The surface covered by the binder ran from the target's N-terminal loop into the adjoining helix, a stretch of hydrophobic side chains interspersed with lysines, and reached the edge of a nearby strand. The target was a DUF721 domain-containing protein from Pseudomonadota, and the binder was a helical miniprotein of 79 residues.

Target sequence: MKKISDFIPDKVIKKKERIDTLNSLLKSNIENEVINKINVINFSESIITIECNDSSVASIIKFEREKYLQIFKDFGMYSIQDLNVKLKLPRQPE

Starting binder sequence: SPPSFEDLYDEVFEVFIELAKEYGEEGKEEFIKFAEKVLERVKDDEELREMMEEAVDDFEQIFSLMIEEMAEEAAEDNN

Here is the predicted structure of the unmutated complex.
Amino acid sequence: MKKISDFIPDKVIKKKERIDTLNSLLKSNIENEVINKINVINFSESIITIECNDSSVASIIKFEREKYLQIFKDFGMYSIQDLNVKLKLPRQPE
Amino acid sequence: SPPSFEDLYDEVFEVFIELAKEYGEEGKEEFIKFAEKVLERVKDDEELREMMEEAVDDFEQIFSLMIEEMAEEAAEDNN
Repeated sequence: MKKISDFIPDKVIKKKERIDTLNSLLKSNIENEVINKINVINFSESIITIECNDSSVASIIKFEREKYLQIFKDFGMYSIQDLNVKLKLPRQPE
Repeated sequence: SPPSFEDLYDEVFEVFIELAKEYGEEGKEEFIKFAEKVLERVKDDEELREMMEEAVDDFEQIFSLMIEEMAEEAAEDNN
């Protein structure tokens, strides 16, 4: 099996690893009904971007913004100030 | 008879590398189309499909991060 890190810039690999860590953190701290609908896809110094495939869950995350921010701050990300919640709806929902 | 995870991973990886080096956003769209065809080939093998879905998600995310990095480097060079 080929090793992807041999072909990808180190800066990109490190950011991917950080995103994976953020997703693991969420999975450890949030109910399965919510976590199965969301995924961290990007971050900056002050904003974490979360993709969500359910509009009701997206609204819940926006209402509970401080809860999620505190999870990241408890992990040591003191500079994070906001969440960017992006809604991704399938073309053919049930 | 069923393909191994390593075989499918290598197949998708080769396409990922080719597209990521040459095509940017259009390459990402082509990668996603290809990867979905591979996932369809294993839809009836739950364990193999789950493993391949994780791999494809990783490739897609890395693709997006590479596009972002290339855009940042281009902006710095035009300083």

At the outset, the binder's first helix lay along target Met1, Lys2, Ile4, Phe7 and Ile8, while its third helix followed the target helix from Lys11 to Ile19. All structures and binding effects described here were computed, and would need experiments to confirm them. Each trial introduced mutations into the binder and was compared with the reference, the best design up to that point.

In trial 1, p.Phe13Ala improved predicted binding. Phe13, in the first helix, had packed against target Lys2, Ile4 and Phe7, and alanine kept only the contact with Lys2. Its neighbours picked up new packing, however: binder Asp10 against target Met1 and Lys2, and binder Glu14 against Lys2. Removing the ring may have let the target's N-terminus settle more closely against the helix, outweighing the hydrophobic contact given up. This variant became the reference.

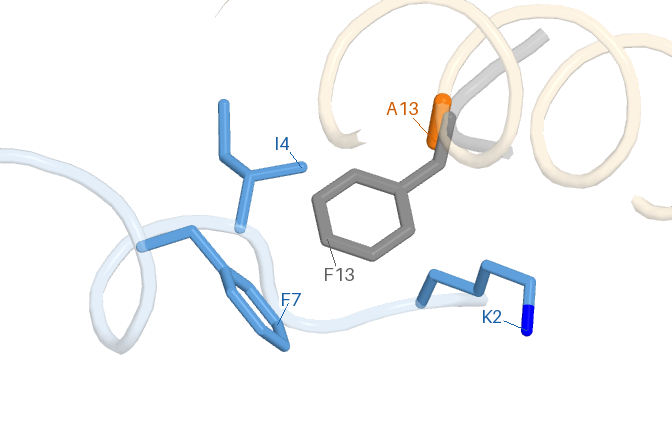
The p.Phe13Ala site with target Lys2, Ile4 and Phe7, showing the old side chain in gray, the new one in orange and the target residues in blue. Only one of the repeated predictions is pictured each time, with dashes for its possible hydrogen bonds; the text counts only contacts that most of the models share.

The predicted outcome of p.Glu69Gln, in trial 2, was a large loss of binding. Glu69, in the third helix, had packed against target Lys11 and Val12 and formed a salt bridge with Lys11. With glutamine, the binder could not be placed on the target with any confidence. Since glutamine is nearly the same shape as glutamate but neutral, the negative charge was probably what mattered beside this lysine-rich helix.

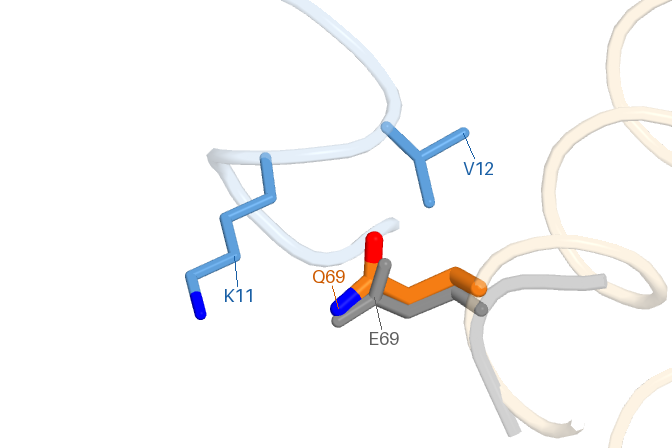
The p.Glu69Gln site with target Lys11 and Val12.

Computationally, the binder carrying p.Arg49Pro in trial 3 bound comparably to the reference. Arg49, in the third helix, had rested against Pro93 in the target's C-terminal tail, whereas proline made no lasting contact. Binder Glu40 also lost its hold on target Glu94, and binder Asp57 its salt bridge to Arg91, while binder Ile17 gained packing on target Lys2. These tail contacts apparently contributed little as they stood. The mutation was not kept.

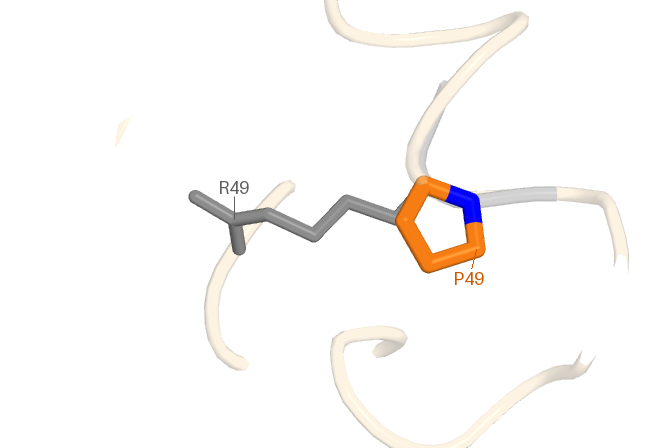
The p.Arg49Pro site, with the old binder laid onto the new pose and no target residue close enough to be drawn.

In silico, the affinity of the p.Tyr23Asp variant in trial 4 was on par with the reference. Tyr23, in a binder loop, had only grazed target Pro9, and the shorter, charged aspartate had no consistent partner. The tail contacts of binder Glu40 and Arg49 disappeared here too. The tyrosine seemed too peripheral for its loss to matter, and the reference stayed as it was.

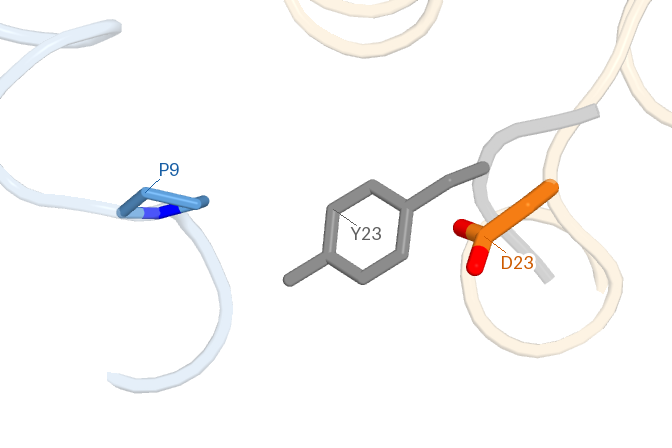
The p.Tyr23Asp site with target Pro9.

Predicted binding held with p.Pro2Asn in trial 5. Neither proline nor asparagine, in the binder's N-terminal loop, engaged the target steadily. Binder Ile17 gained packing on target Lys2, while Glu40 and Arg49 again let go of the tail. That three unrelated mutations released those contacts at no evident cost suggested they were loose to begin with. This one was also set aside.

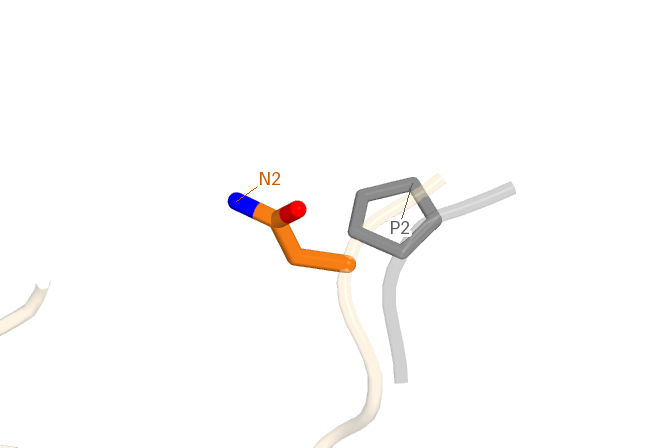
The p.Pro2Asn site, with no target residue close enough to be drawn.

For p.Glu6Phe/p.Leu65Arg, in trial 6, the computed outcome was a large loss of binding. Glu6, in the first helix, had packed on target Met1 and hydrogen-bonded to its backbone. Leu65, in the third, had lain against target Ile19 and the side chains of Lys15 and Lys16. The variant had no reliable bound arrangement. Phenylalanine cannot make that side-chain hydrogen bond, and arginine would put a positive charge between lysines, so either mutation could have been responsible.

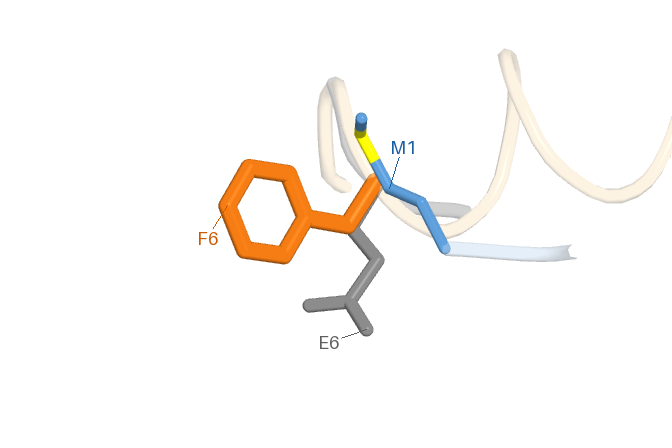
The p.Glu6Phe site with target Met1, the variant laid onto the earlier design's pose.

Computationally, the binder carrying p.Arg49Asn/p.Glu68Lys in trial 7 bound far less favorably than the reference. Asparagine gave up the contact of Arg49 with target Pro93. Further along the third helix, Glu68 had formed a salt bridge with target Lys15 and a hydrogen bond with Asn42; lysine merely packed on Asn42. New salt bridges from binder Glu69 to Lys15 and binder Glu73 to Lys11 evidently did not compensate. Because position 49 had tolerated proline, the charge reversal beside Lys15 was the likelier cause, although it was not tested alone.

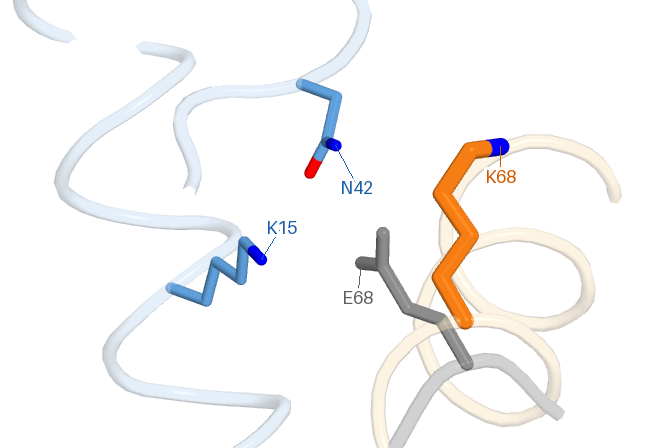
The p.Glu68Lys site with target Lys15 and Asn42.

In trial 8, the modelled affinity of the p.Glu60Ala/p.Leu65Met variant declined sharply relative to the reference. Glu60, in the third helix, had made salt bridges to target Lys88 and Arg91, and alanine had no steady contact at all. Methionine at position 65 kept target Lys16 and Ile19 but exchanged Lys15 for Val12. Losing the acid against a basic patch was a plausible explanation, though the more flexible methionine might also have fitted less well than leucine.

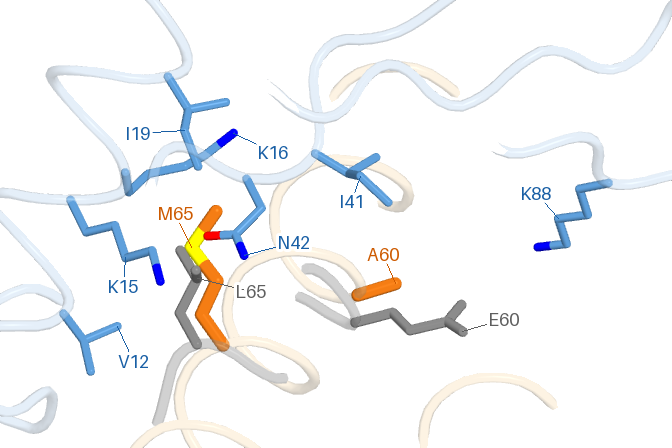
The p.Glu60Ala/p.Leu65Met sites with target residues including Val12, Lys15, Lys16, Ile19 and Lys88.

Predicted binding worsened greatly with p.Ile17Val/p.Leu65Asp in trial 9. Ile17, in the first helix, had packed on target Ile4 and Phe7, and Leu65 on Lys15, Lys16 and Ile19. No convincing complex emerged for the variant. Valine shortened one hydrophobic side chain, while aspartate replaced the other with a short, charged group that is costly to bury. The second was chemically the harsher change, but the trial could not separate them.

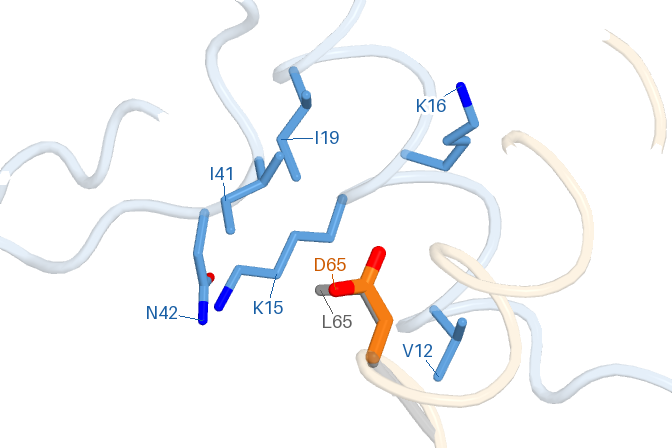
The p.Leu65Asp site with target residues including Lys15, Lys16 and Ile19, the variant laid onto the earlier design's pose.

The computed outcome of p.Asp57Tyr/p.Leu65Asp, in trial 10, was a large loss of binding. Tyrosine removed the third-helix acid that had paired with target Arg91, and aspartate again displaced the leucine lying against the target helix. The binder's placement was once more uncertain. The Arg91 salt bridge had lapsed harmlessly in trial 3, which pointed toward position 65 without excluding a problem with the bulky tyrosine. The lysines there probably offered their aliphatic stems for packing, so an acid need not suit the site.

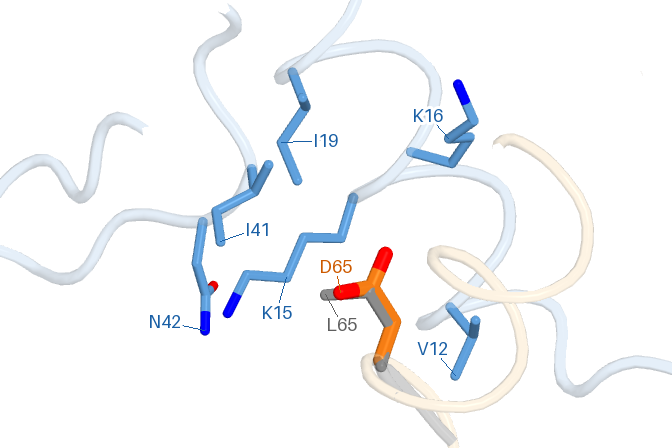
The p.Leu65Asp site with target residues including Val12, Lys15, Lys16 and Ile19, the variant laid onto the earlier design's pose.

Computationally, the binder carrying p.Glu40Gln/p.Asp57Glu in trial 11 bound far less favorably than the reference. Glu40, in the second helix, had packed on target Glu94 and hydrogen-bonded to its backbone; glutamine did neither. Glu57 lost the salt bridge to target Arg91 and only brushed Lys16. The binder shifted, with its Phe5 and Glu6 leaving target Met1, while its Val56 reached Ile4 and its Glu69 paired with Lys15. That shift may have underlain the loss, but the contacts did not explain why such conservative mutations produced it.

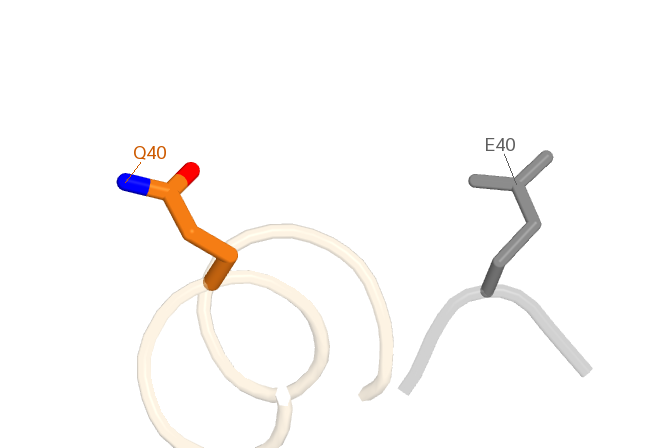
The p.Glu40Gln site, with the old binder laid onto the new pose and no target residue close enough to be drawn.

In silico, the affinity of the p.Glu40Val/p.Val56Glu variant in trial 12 fell far below the reference. Glu40 had contacted target Glu94, and Val56, in the third helix, had only just reached Arg91. The variant could not be positioned reliably. Such marginal contacts did not account for so large an effect. Exchanging charged and hydrophobic side chains might have disturbed the binder's own helical packing, but that remained conjecture.

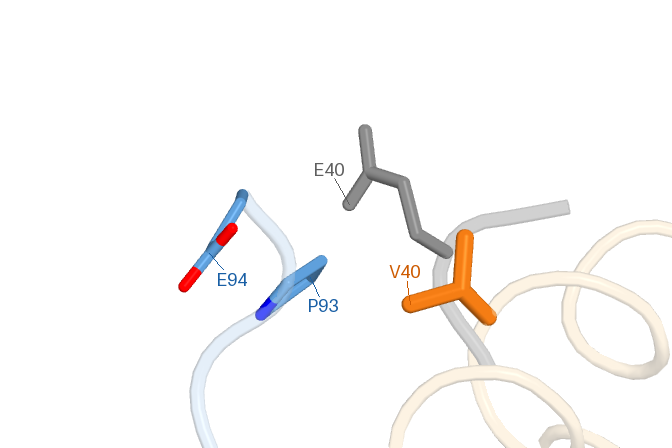
The p.Glu40Val site with target Pro93 and Glu94, the variant laid onto the earlier design's pose.

Predicted binding improved with p.Arg49Trp/p.Gln61Val in trial 13. Where Arg49 had touched only target Pro93, tryptophan packed along Arg91, Gln92 and Pro93. Gln61, also in the third helix, had hydrogen-bonded to target Lys16 and the backbone of Ile41; valine gave up those bonds and packed against both residues. Binder Leu65 gained contact with target Val12, and Glu40 released Glu94. The broad indole and the compact valine plausibly each added useful nonpolar surface, though neither could be credited alone. Both joined Ala13 in the new reference.

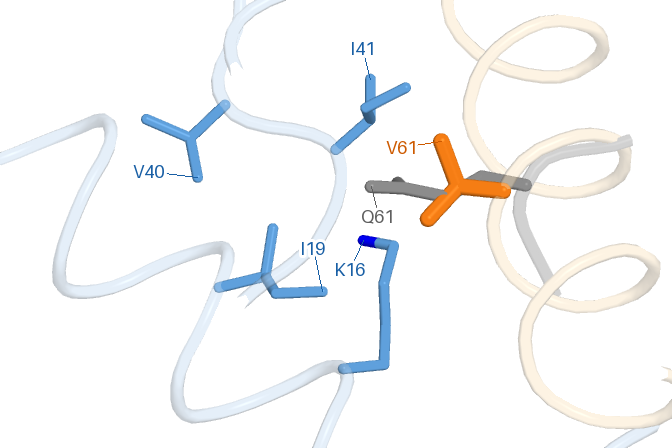
The p.Gln61Val site with target Lys16, Ile19, Val40 and Ile41.

The predicted outcome of p.Ile62Asp, in trial 14, was a large loss of binding. Ile62 sat in the middle of the third helix's binding face, against target Ile8 and Lys16. With aspartate, no credible bound structure was obtained. Burying a carboxylate beside Ile8 probably cost more than any attraction to Lys16 could repay.

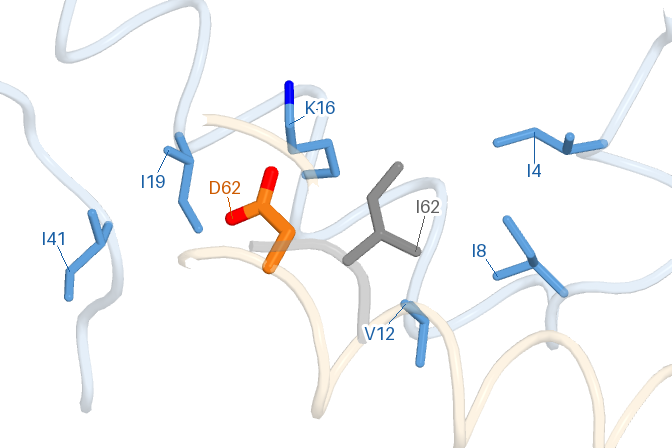
The p.Ile62Asp site with target residues including Ile4, Ile8, Val12 and Lys16, the variant laid onto the earlier design's pose.

Computationally, the binder carrying p.Ala20Val in trial 15 bound comparably to the reference. Ala20, in the first helix, had made no regular contact, whereas valine reached target Phe7, as did binder Phe16 and Met66. In exchange, binder Glu14 lost its packing on target Lys2, Phe16 on Ile8, and Ile17 on Ile4. The added bulk seemed to redistribute packing without improving it, and it was not carried forward.

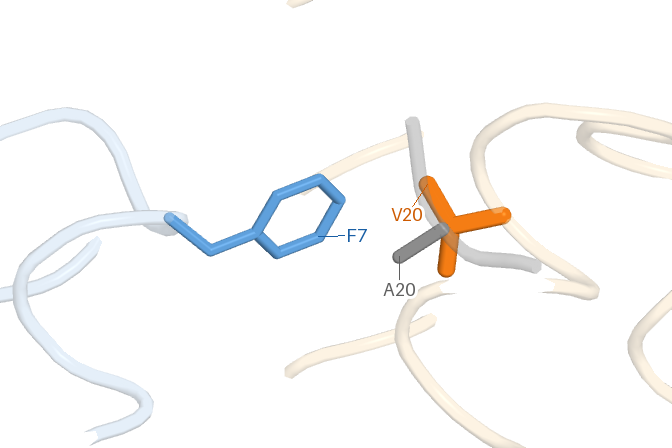
The p.Ala20Val site with target Phe7.

In trial 16, the modelled affinity of the p.Glu53Met/p.Glu72Ala variant was on par with the reference. Both positions lay in the third helix. Methionine packed on target Arg91 as Glu53 had, and alanine lost only the glancing contact of Glu72 with Lys11. Neither glutamate formed a salt bridge in the reference, which may be why their charges were dispensable together. The reference was unchanged.

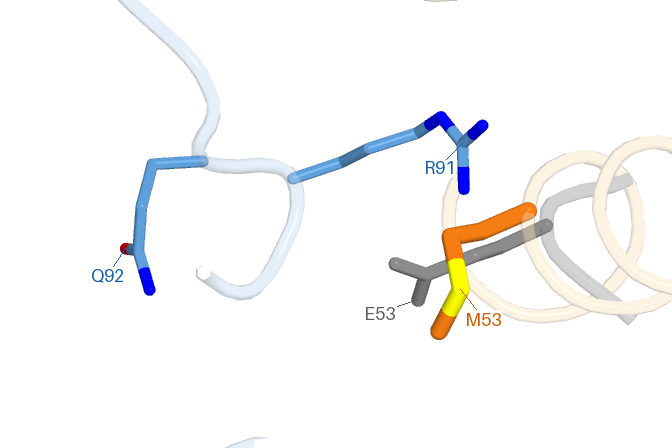
The p.Glu53Met site with target Arg91 and Gln92.

Predicted binding held with p.Glu40Asp/p.Asp57Glu in trial 17. Glu40 had scarcely touched target Pro93, and aspartate sat near the like charge of Glu94. Asp57 had formed salt bridges with target Lys88 and Arg91, while the longer glutamate only skimmed Asn39 and Arg91. Binder Glu14 gained a salt bridge to target Lys2, and Glu6 lost its hydrogen bond to Met1. Glu57 was therefore tolerable here, so the result of trial 11 may have depended on Gln40 or on the earlier reference. The pair was not retained.

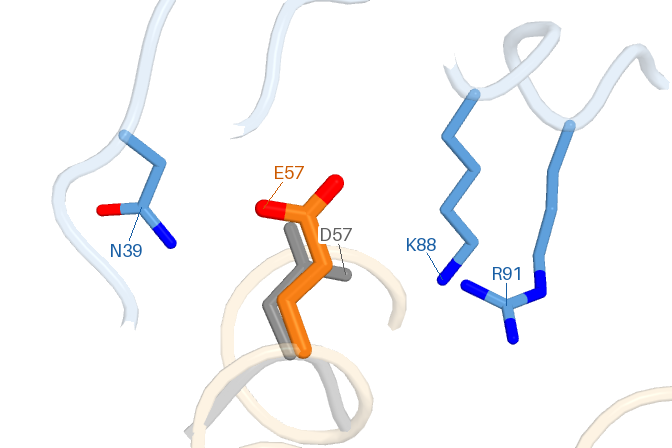
The p.Asp57Glu site with target Asn39, Lys88 and Arg91.

The computed outcome of p.Glu14Asp, in trial 18, was no real change in binding. In the first helix, aspartate kept the packing of Glu14 on target Lys2 and added a salt bridge to it. An ion pair at the edge of an interface competes with water, which might explain the lack of benefit. Glu14 stayed.

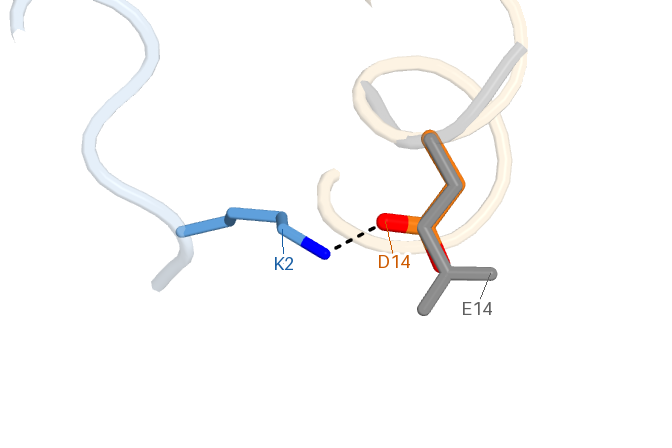
The p.Glu14Asp site with target Lys2.

The best design overall was that of trial 13, p.Phe13Ala/p.Arg49Trp/p.Gln61Val. It was predicted to bind far better than the starting binder, through a confidently modelled interface.

Final binder sequence: SPPSFEDLYDEVAEVFIELAKEYGEEGKEEFIKFAEKVLERVKDDEELWEMMEEAVDDFEVIFSLMIEEMAEEAAEDNN

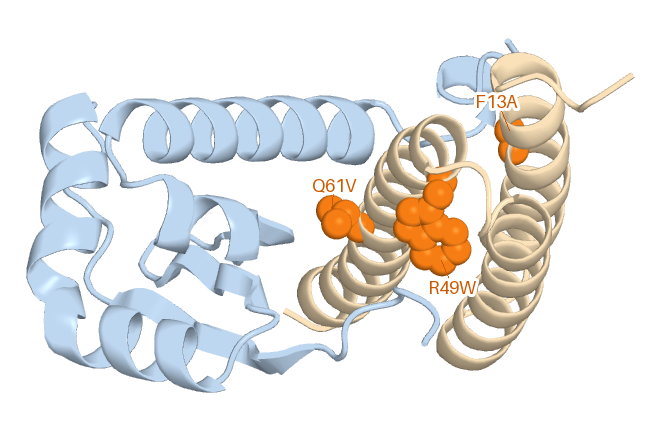
The whole final complex, with the target in pale blue, the binder in pale orange and the side chains that differ from the start as orange spheres.

For this target, the predictions favored a hydrophobic stripe on the binder's third helix with acids at its margins. Ile62, Leu65 and Met66 covered target Ile8, Val12, Ile19 and the nearby lysine stems. Binder Glu69 faced Lys11, Glu68 faced Lys15 and Asn42, and Glu60 faced Lys88 and Arg91. The evidence was most direct for a hydrophobic residue at 62 and a negative charge at 69, since Leu65, Glu60 and Glu68 were changed only in combination.

Along the first helix, the predictions favored a small side chain at 13, with Phe16 and Ile17 supplying hydrophobic packing on target Ile4, Phe7 and Ile8. They also favored, as a pair, an aromatic residue at 49 against the target's tail and a compact hydrophobic one at 61 against Lys16 and Ile41. They argued against putting charge into the hydrophobic stripe or neutralizing or reversing the acids at 60, 68 and 69, and offered no reward for simply adding contacts at the rim.